Biochemist: The target is a group 1 truncated hemoglobin from Planctomycetia.

Target sequence: MSDDSQVLFDRLGGTAAVAAIVQEMYARVLEDPELAPFFEGVSMERLRTMQFHFLASAFDGPAEYSGADLTRIHAGRGITAVHFAKFCGHFADAMEDYGASKRDVDDALGRLALYKDKITGDANVDG

Starting antibody Fv: VH: QVQLVQSGAEVKKPGSSVKVSCKASGGSFSNLDLHWVRQAPGQGLEWMGGITSSDDKIDYNQRFKGRVTITADESTSTAYMELSSLRSEDTAVYYCARFELDQFVLTLSVYWGQGTLVTVSS VL: DIVMTQTPLSLSVTPGQPASISCRSSQSLALLFGYEWLHWYLQKPGQSPQLLIYFASKRYSGVPDRFSGSGSGTDFTLKISRVEAEDVGVYYCMQDLYYTFTFGQGTKLEIK

Structural biologist: All structures and binding changes here come from computed predictions, not laboratory measurements.

Biochemist: Numbering each chain sequentially, what happens with heavy-chain L106→P and light-chain F55→W?

Structural biologist: The candidate scores above the start and becomes the parent. Proline keeps leucine's packing against target H53, which the tryptophan only grazes. The backbone of heavy-chain D102 gains a hydrogen bond to that histidine, and the backbone of light-chain L32 gains one to target H74, while heavy-chain Q103 loses target T49. The benefit may be indirect, and neither mutation can take sole credit.

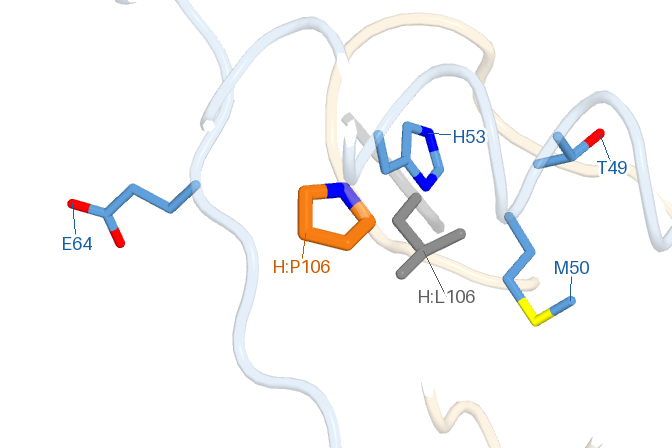
Heavy-chain L106→P, with the old side chain gray, the new one orange, and target T49, M50, H53 and E64 blue. Here and below, any dashes link polar atoms that lie close in one sampled model; the discussion ignores those that don't recur across predictions.

Biochemist: What about heavy-chain D55→A with light-chain F33→W and W37→E?

Structural biologist: They are predicted to weaken binding greatly, and no reliable pose emerges. Alanine cannot keep the aspartate's salt bridge to target R48. Tryptophan may crowd the phenylalanine's site among target Q51, F54, L70 and I119, and glutamate removes a ring that lies against target R46. Any of these could matter.

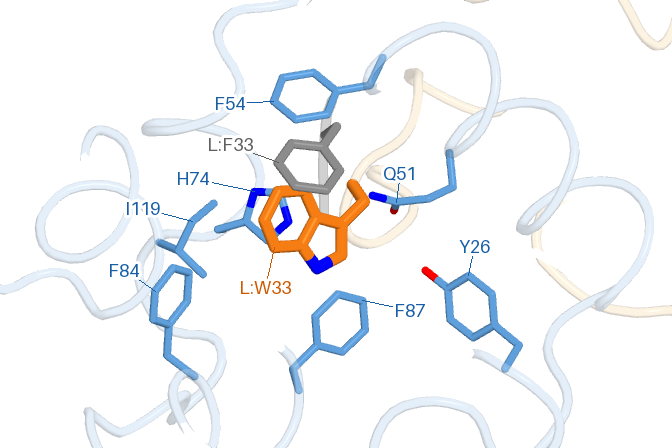
Light-chain F33→W, with target Q51, F54, F87 and I119.

Biochemist: And heavy-chain L101→S with light-chain F33→Y and D96→I?

Structural biologist: That scores far below the parent. The pose is uncertain, so I can only reason from the old contacts. Serine offers less surface than leucine to target E45, R46 and T49, tyrosine brings a hydroxyl into a largely nonpolar site, and isoleucine gives up the salt bridge to target R46.

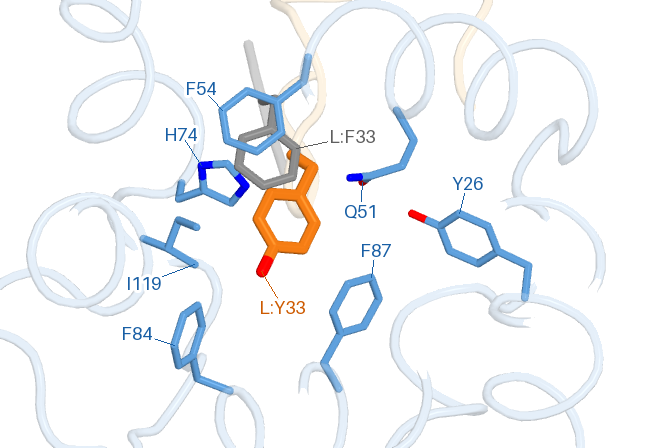
Light-chain F33→Y, with target Y26, F54, H74 and I119.

Biochemist: How does heavy-chain D102→E fare with light-chain L31→N and F101→W?

Structural biologist: It is far inferior by the score and cannot be placed with confidence. In the parent, light-chain L31 rests against target F39 and R77, packing that polar asparagine may not preserve. Heavy-chain D102 binds through its backbone and light-chain F101 just brushes target R46, but neither mutation can be cleared of blame.

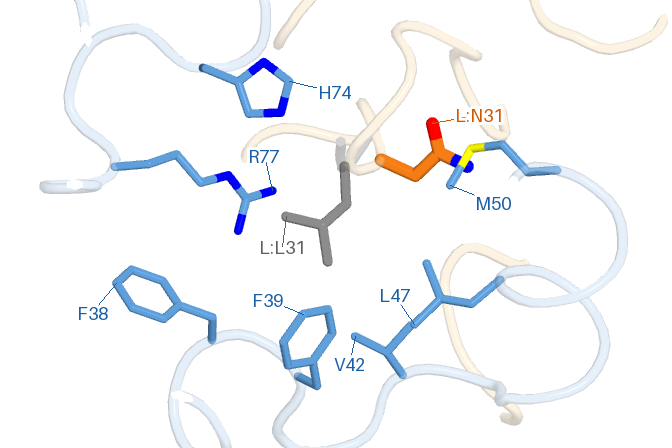
Light-chain L31→N laid onto the parent's pose, with target F39, V42 and R77.

Biochemist: Suppose the mutations are light-chain L31→I and F33→T.

Structural biologist: Predicted binding is much weaker, with no dependable pose. Both replacements branch close to the backbone, which may disturb the loop. Threonine is also probably too small and polar to replace a ring against target F54, L70 and I119.

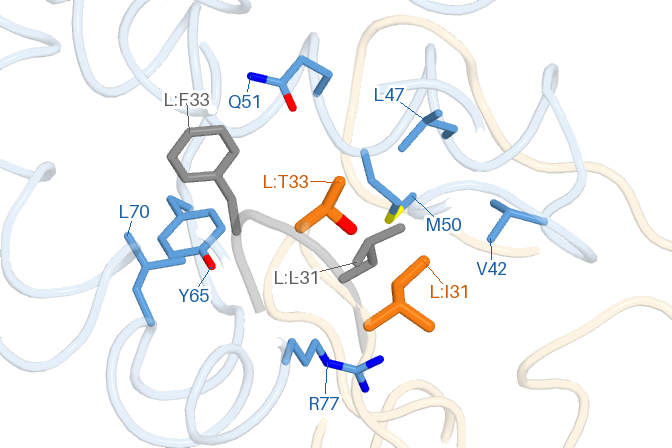
Light-chain F33→T and L31→I, with target V42, M50, Y65 and L70.

Biochemist: What of heavy-chain D55→T and F99→W with light-chain F33→I?

Structural biologist: This candidate scores far below the parent, and its placement is unresolved. Threonine lacks the charge that pairs with target R48, and tryptophan adds bulk near target R46. Isoleucine keeps light-chain position 33 hydrophobic but loses the flat ring. Shape may matter there, though the accompanying mutations prevent a firm conclusion.

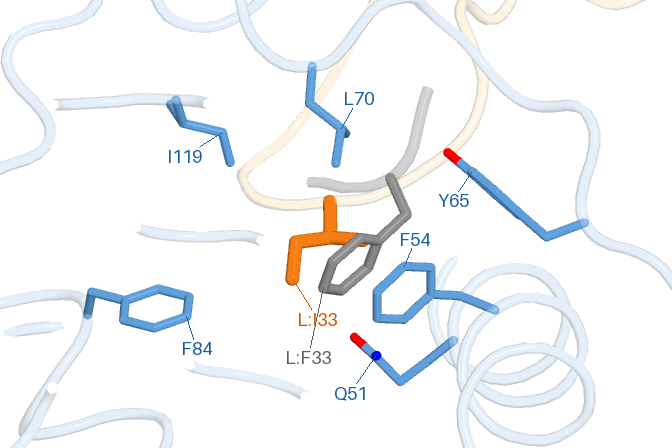
Light-chain F33→I, with target Q51, F54, L70 and I119.

Biochemist: What do light-chain A30→G and W55→F do?

Structural biologist: They are predicted to strengthen binding, and both carry forward. Glycine loses alanine's packing on target I73 but keeps the backbone hydrogen bond to target R77. The restored phenylalanine has no stable contact. Elsewhere, heavy-chain V105 meets target E64 and light-chain K58 hydrogen-bonds to target S66, so perhaps the smaller residues let the loops settle differently.

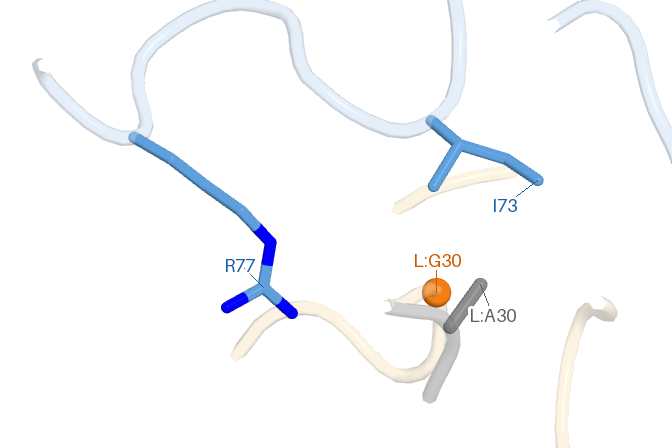
Light-chain A30→G, with target I73 and R77.

Biochemist: Then heavy-chain D55→E with light-chain G30→A?

Structural biologist: The pair scores below the new parent. Glutamate keeps aspartate's contacts with target M44, E45 and R48, and alanine regains target I73. However, light-chain F33 loses its backbone hydrogen bond to target Y65, which may outweigh the recovered packing.

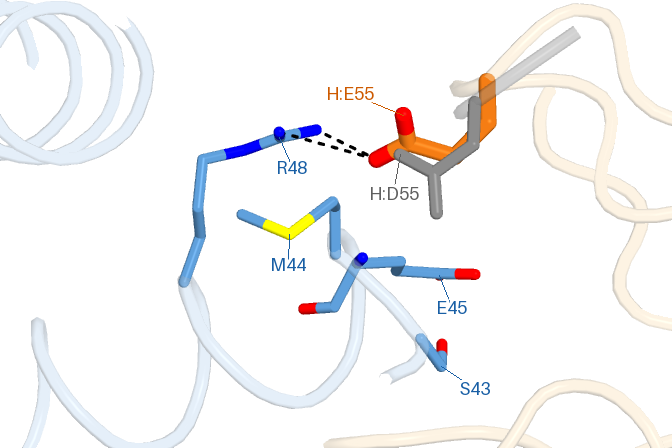
Heavy-chain D55→E, with target S43, M44, E45 and R48.

Biochemist: How about light-chain G30→Q and F33→L?

Structural biologist: That candidate is predicted to bind far more weakly and has no trustworthy pose. Glutamine may restrict the backbone that bonds to target R77, while leucine may fit less well than the ring among target F54, F87 and I119. Every replacement of light-chain F33 so far accompanies a large drop, although none is made alone.

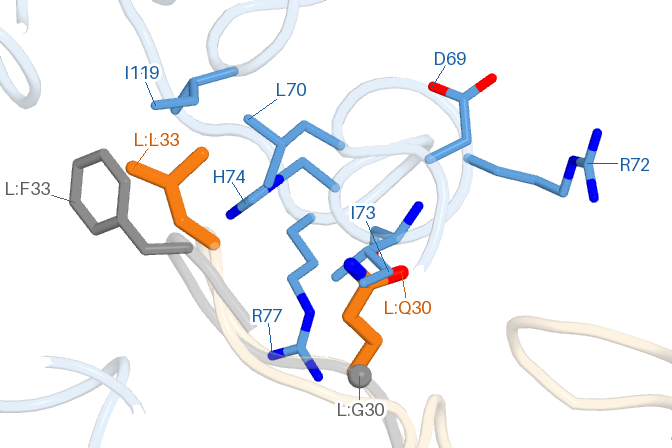
Light-chain F33→L and G30→Q laid onto the parent's pose, with target L70, I73, R77 and I119.

Biochemist: What comes of light-chain L31→I, G34→W and W37→Y?

Structural biologist: The result is inferior by the score. Where glycine makes only glancing contacts, tryptophan packs against target F54, Y65, L70, Y115 and I119. Tyrosine adds a hydrogen bond to the backbone of target R46, and position 31 trades target F39, L47 and M50 for F38 and R77. Meanwhile, heavy-chain D102 loses its bond to target H53, and heavy-chain F104 and V105 lose target E64. Filling space under one loop may displace another.

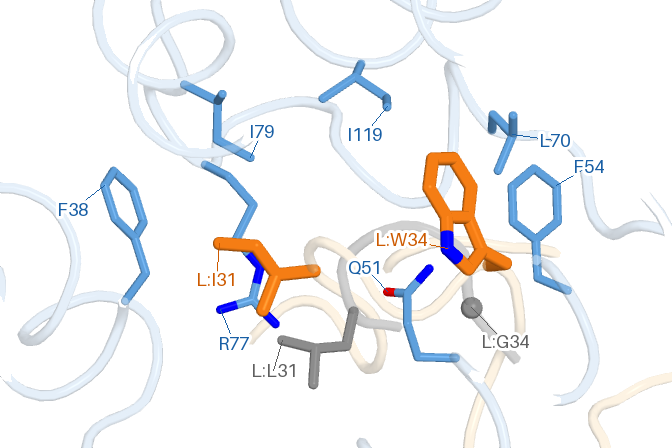
Light-chain G34→W and L31→I, with target F38, F54, L70, R77 and I119.

Biochemist: And heavy-chain F99→S with V105→T?

Structural biologist: These are predicted to weaken binding sharply. The phenylalanine only skims target R46, while the valine packs on target E64 and bonds through its backbone to target H53. Neither replacement holds a steady contact. The pose shifts, and heavy-chain D55 loses contacts with target M44 and E45, suggesting that one or both original residues help position the heavy chain.

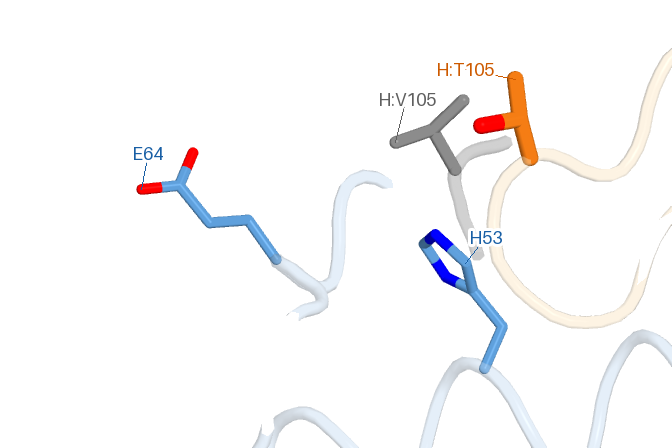
Heavy-chain V105→T, with target H53 and E64.

Biochemist: Where do heavy-chain D55→E and D102→N land?

Structural biologist: They score far below the parent. Both residues keep their contacts, including the salt bridge to target R48 and the backbone bond to target H53. Heavy-chain V105 loses target E64, and light-chain Y35 gains packing on target S66. These small differences don't explain so large a drop.

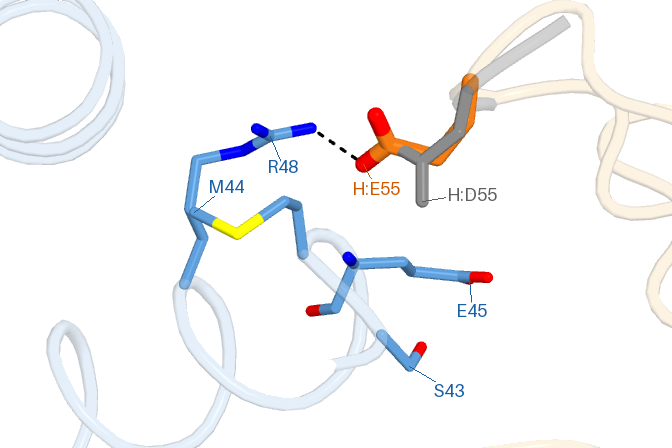
Heavy-chain D55→E, with target M44, E45 and R48.

Biochemist: What happens with heavy-chain D102→E, F104→V and P106→L?

Structural biologist: This candidate is predicted to bind more tightly and becomes the parent. Glutamate has no lasting target contact, but valine now supplies a backbone bond to target H53. It also keeps target P62 while giving up the phenylalanine's contacts with T15, F52 and E64. The restored leucine covers target M50 and H53, whereas proline lies against E64. That nonpolar packing may help, but the mutations aren't separated. Heavy-chain D102→E also appears in an earlier, much poorer candidate, so a losing combination needn't condemn each member.

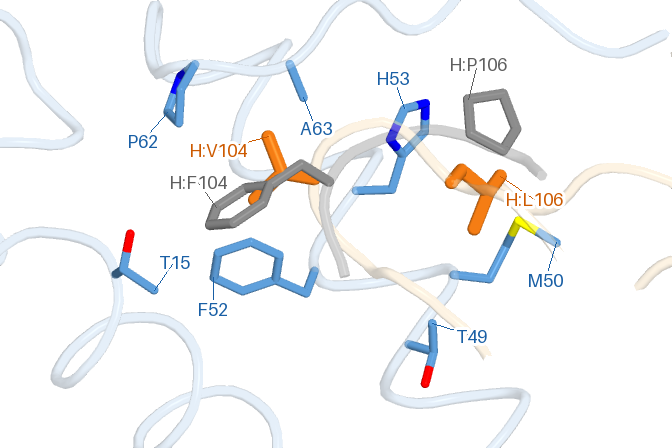
Heavy-chain F104→V and P106→L, with target M50, F52, H53 and P62.

Biochemist: What about heavy-chain L106→P with light-chain E36→D?

Structural biologist: It is predicted to bind more weakly. Proline retains target H53 but loses M50, and the shorter aspartate scarcely reaches target I73. Light-chain Y35 also loses its hydrogen bonds to target S66. The same proline is part of an earlier gain, so its effect may depend on its neighbors, or the aspartate may be responsible.

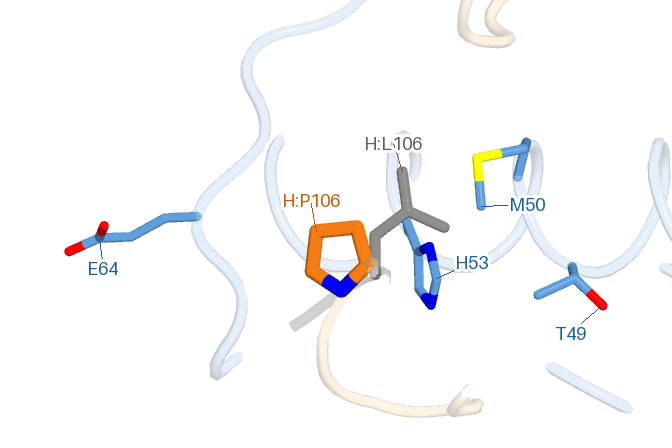
Heavy-chain L106→P, with target T49, M50, H53 and E64.

Biochemist: And light-chain L31→S with Y98→R?

Structural biologist: That scores below the parent. Serine makes only faint contacts in place of leucine's packing on target F39, V42 and R77. Arginine keeps target G41 and bonds to the backbone of E40, but loses the tyrosine's contact with V42. The added hydrogen bond apparently doesn't repay the lost nonpolar packing.

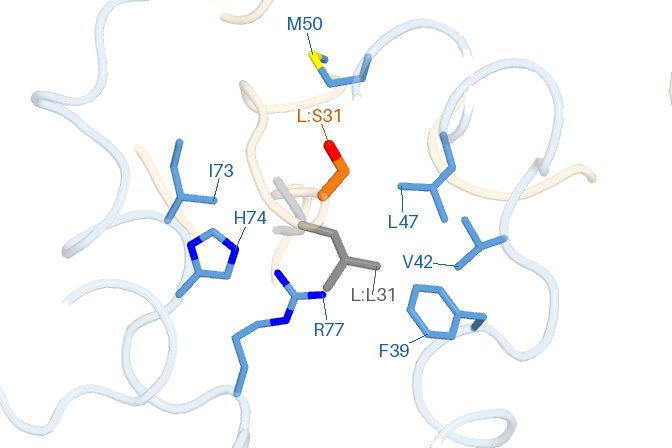
Light-chain L31→S, with target F39, V42, L47 and R77.

Biochemist: Which design is best overall?

Structural biologist: The one that differs from the start by heavy-chain D102→E and F104→V and light-chain A30→G. It scores far above the start, with a confidently predicted interface.

Its sequence: VH: QVQLVQSGAEVKKPGSSVKVSCKASGGSFSNLDLHWVRQAPGQGLEWMGGITSSDDKIDYNQRFKGRVTITADESTSTAYMELSSLRSEDTAVYYCARFELEQVVLTLSVYWGQGTLVTVSS VL: DIVMTQTPLSLSVTPGQPASISCRSSQSLGLLFGYEWLHWYLQKPGQSPQLLIYFASKRYSGVPDRFSGSGSGTDFTLKISRVEAEDVGVYYCMQDLYYTFTFGQGTKLEIK

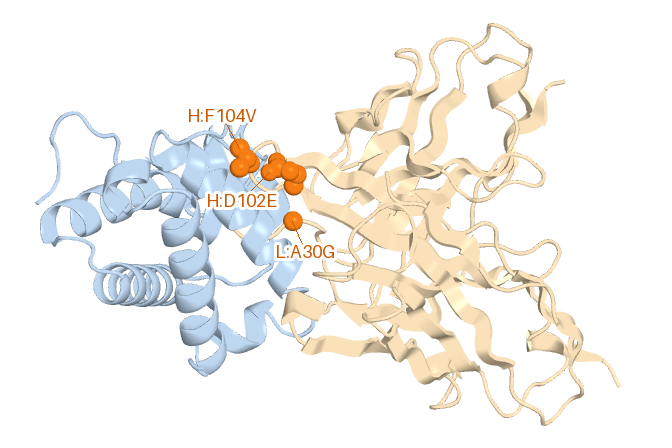
The whole final complex, with the target pale blue, the binder pale orange and side chains that differ from the start as orange spheres.

Biochemist: So what does this target want from a binder?

Structural biologist: The predictions favor a hydrophobic first light-chain loop, with F33 against target F54, F87 and I119, and leucines at light-chain 31 and 32 around target F39. They favor glycines at light-chain 30 and 34, with light-chain Y35 hydrogen-bonding to target S66 and light-chain E36 reaching target I73.

They also favor aspartates facing the target's arginines: heavy-chain D55 for R48, and heavy-chain D33 and light-chain D96 for R46. Aromatic light-chain W37 packs on target R46 and M50, while light-chain Y98 and Y99 cover target G41 and V42. In the third heavy-chain loop, the preferred arrangement keeps F99 and V105, offers backbone hydrogen bonds to target H53, and sets L106 against target M50.

Since the mutations all come in groups, the cautions are inferences. The predictions discourage replacing light-chain F33, making light-chain L31 polar, removing the salt-bridging aspartates, or adding bulk that gains contacts for one loop at another's expense.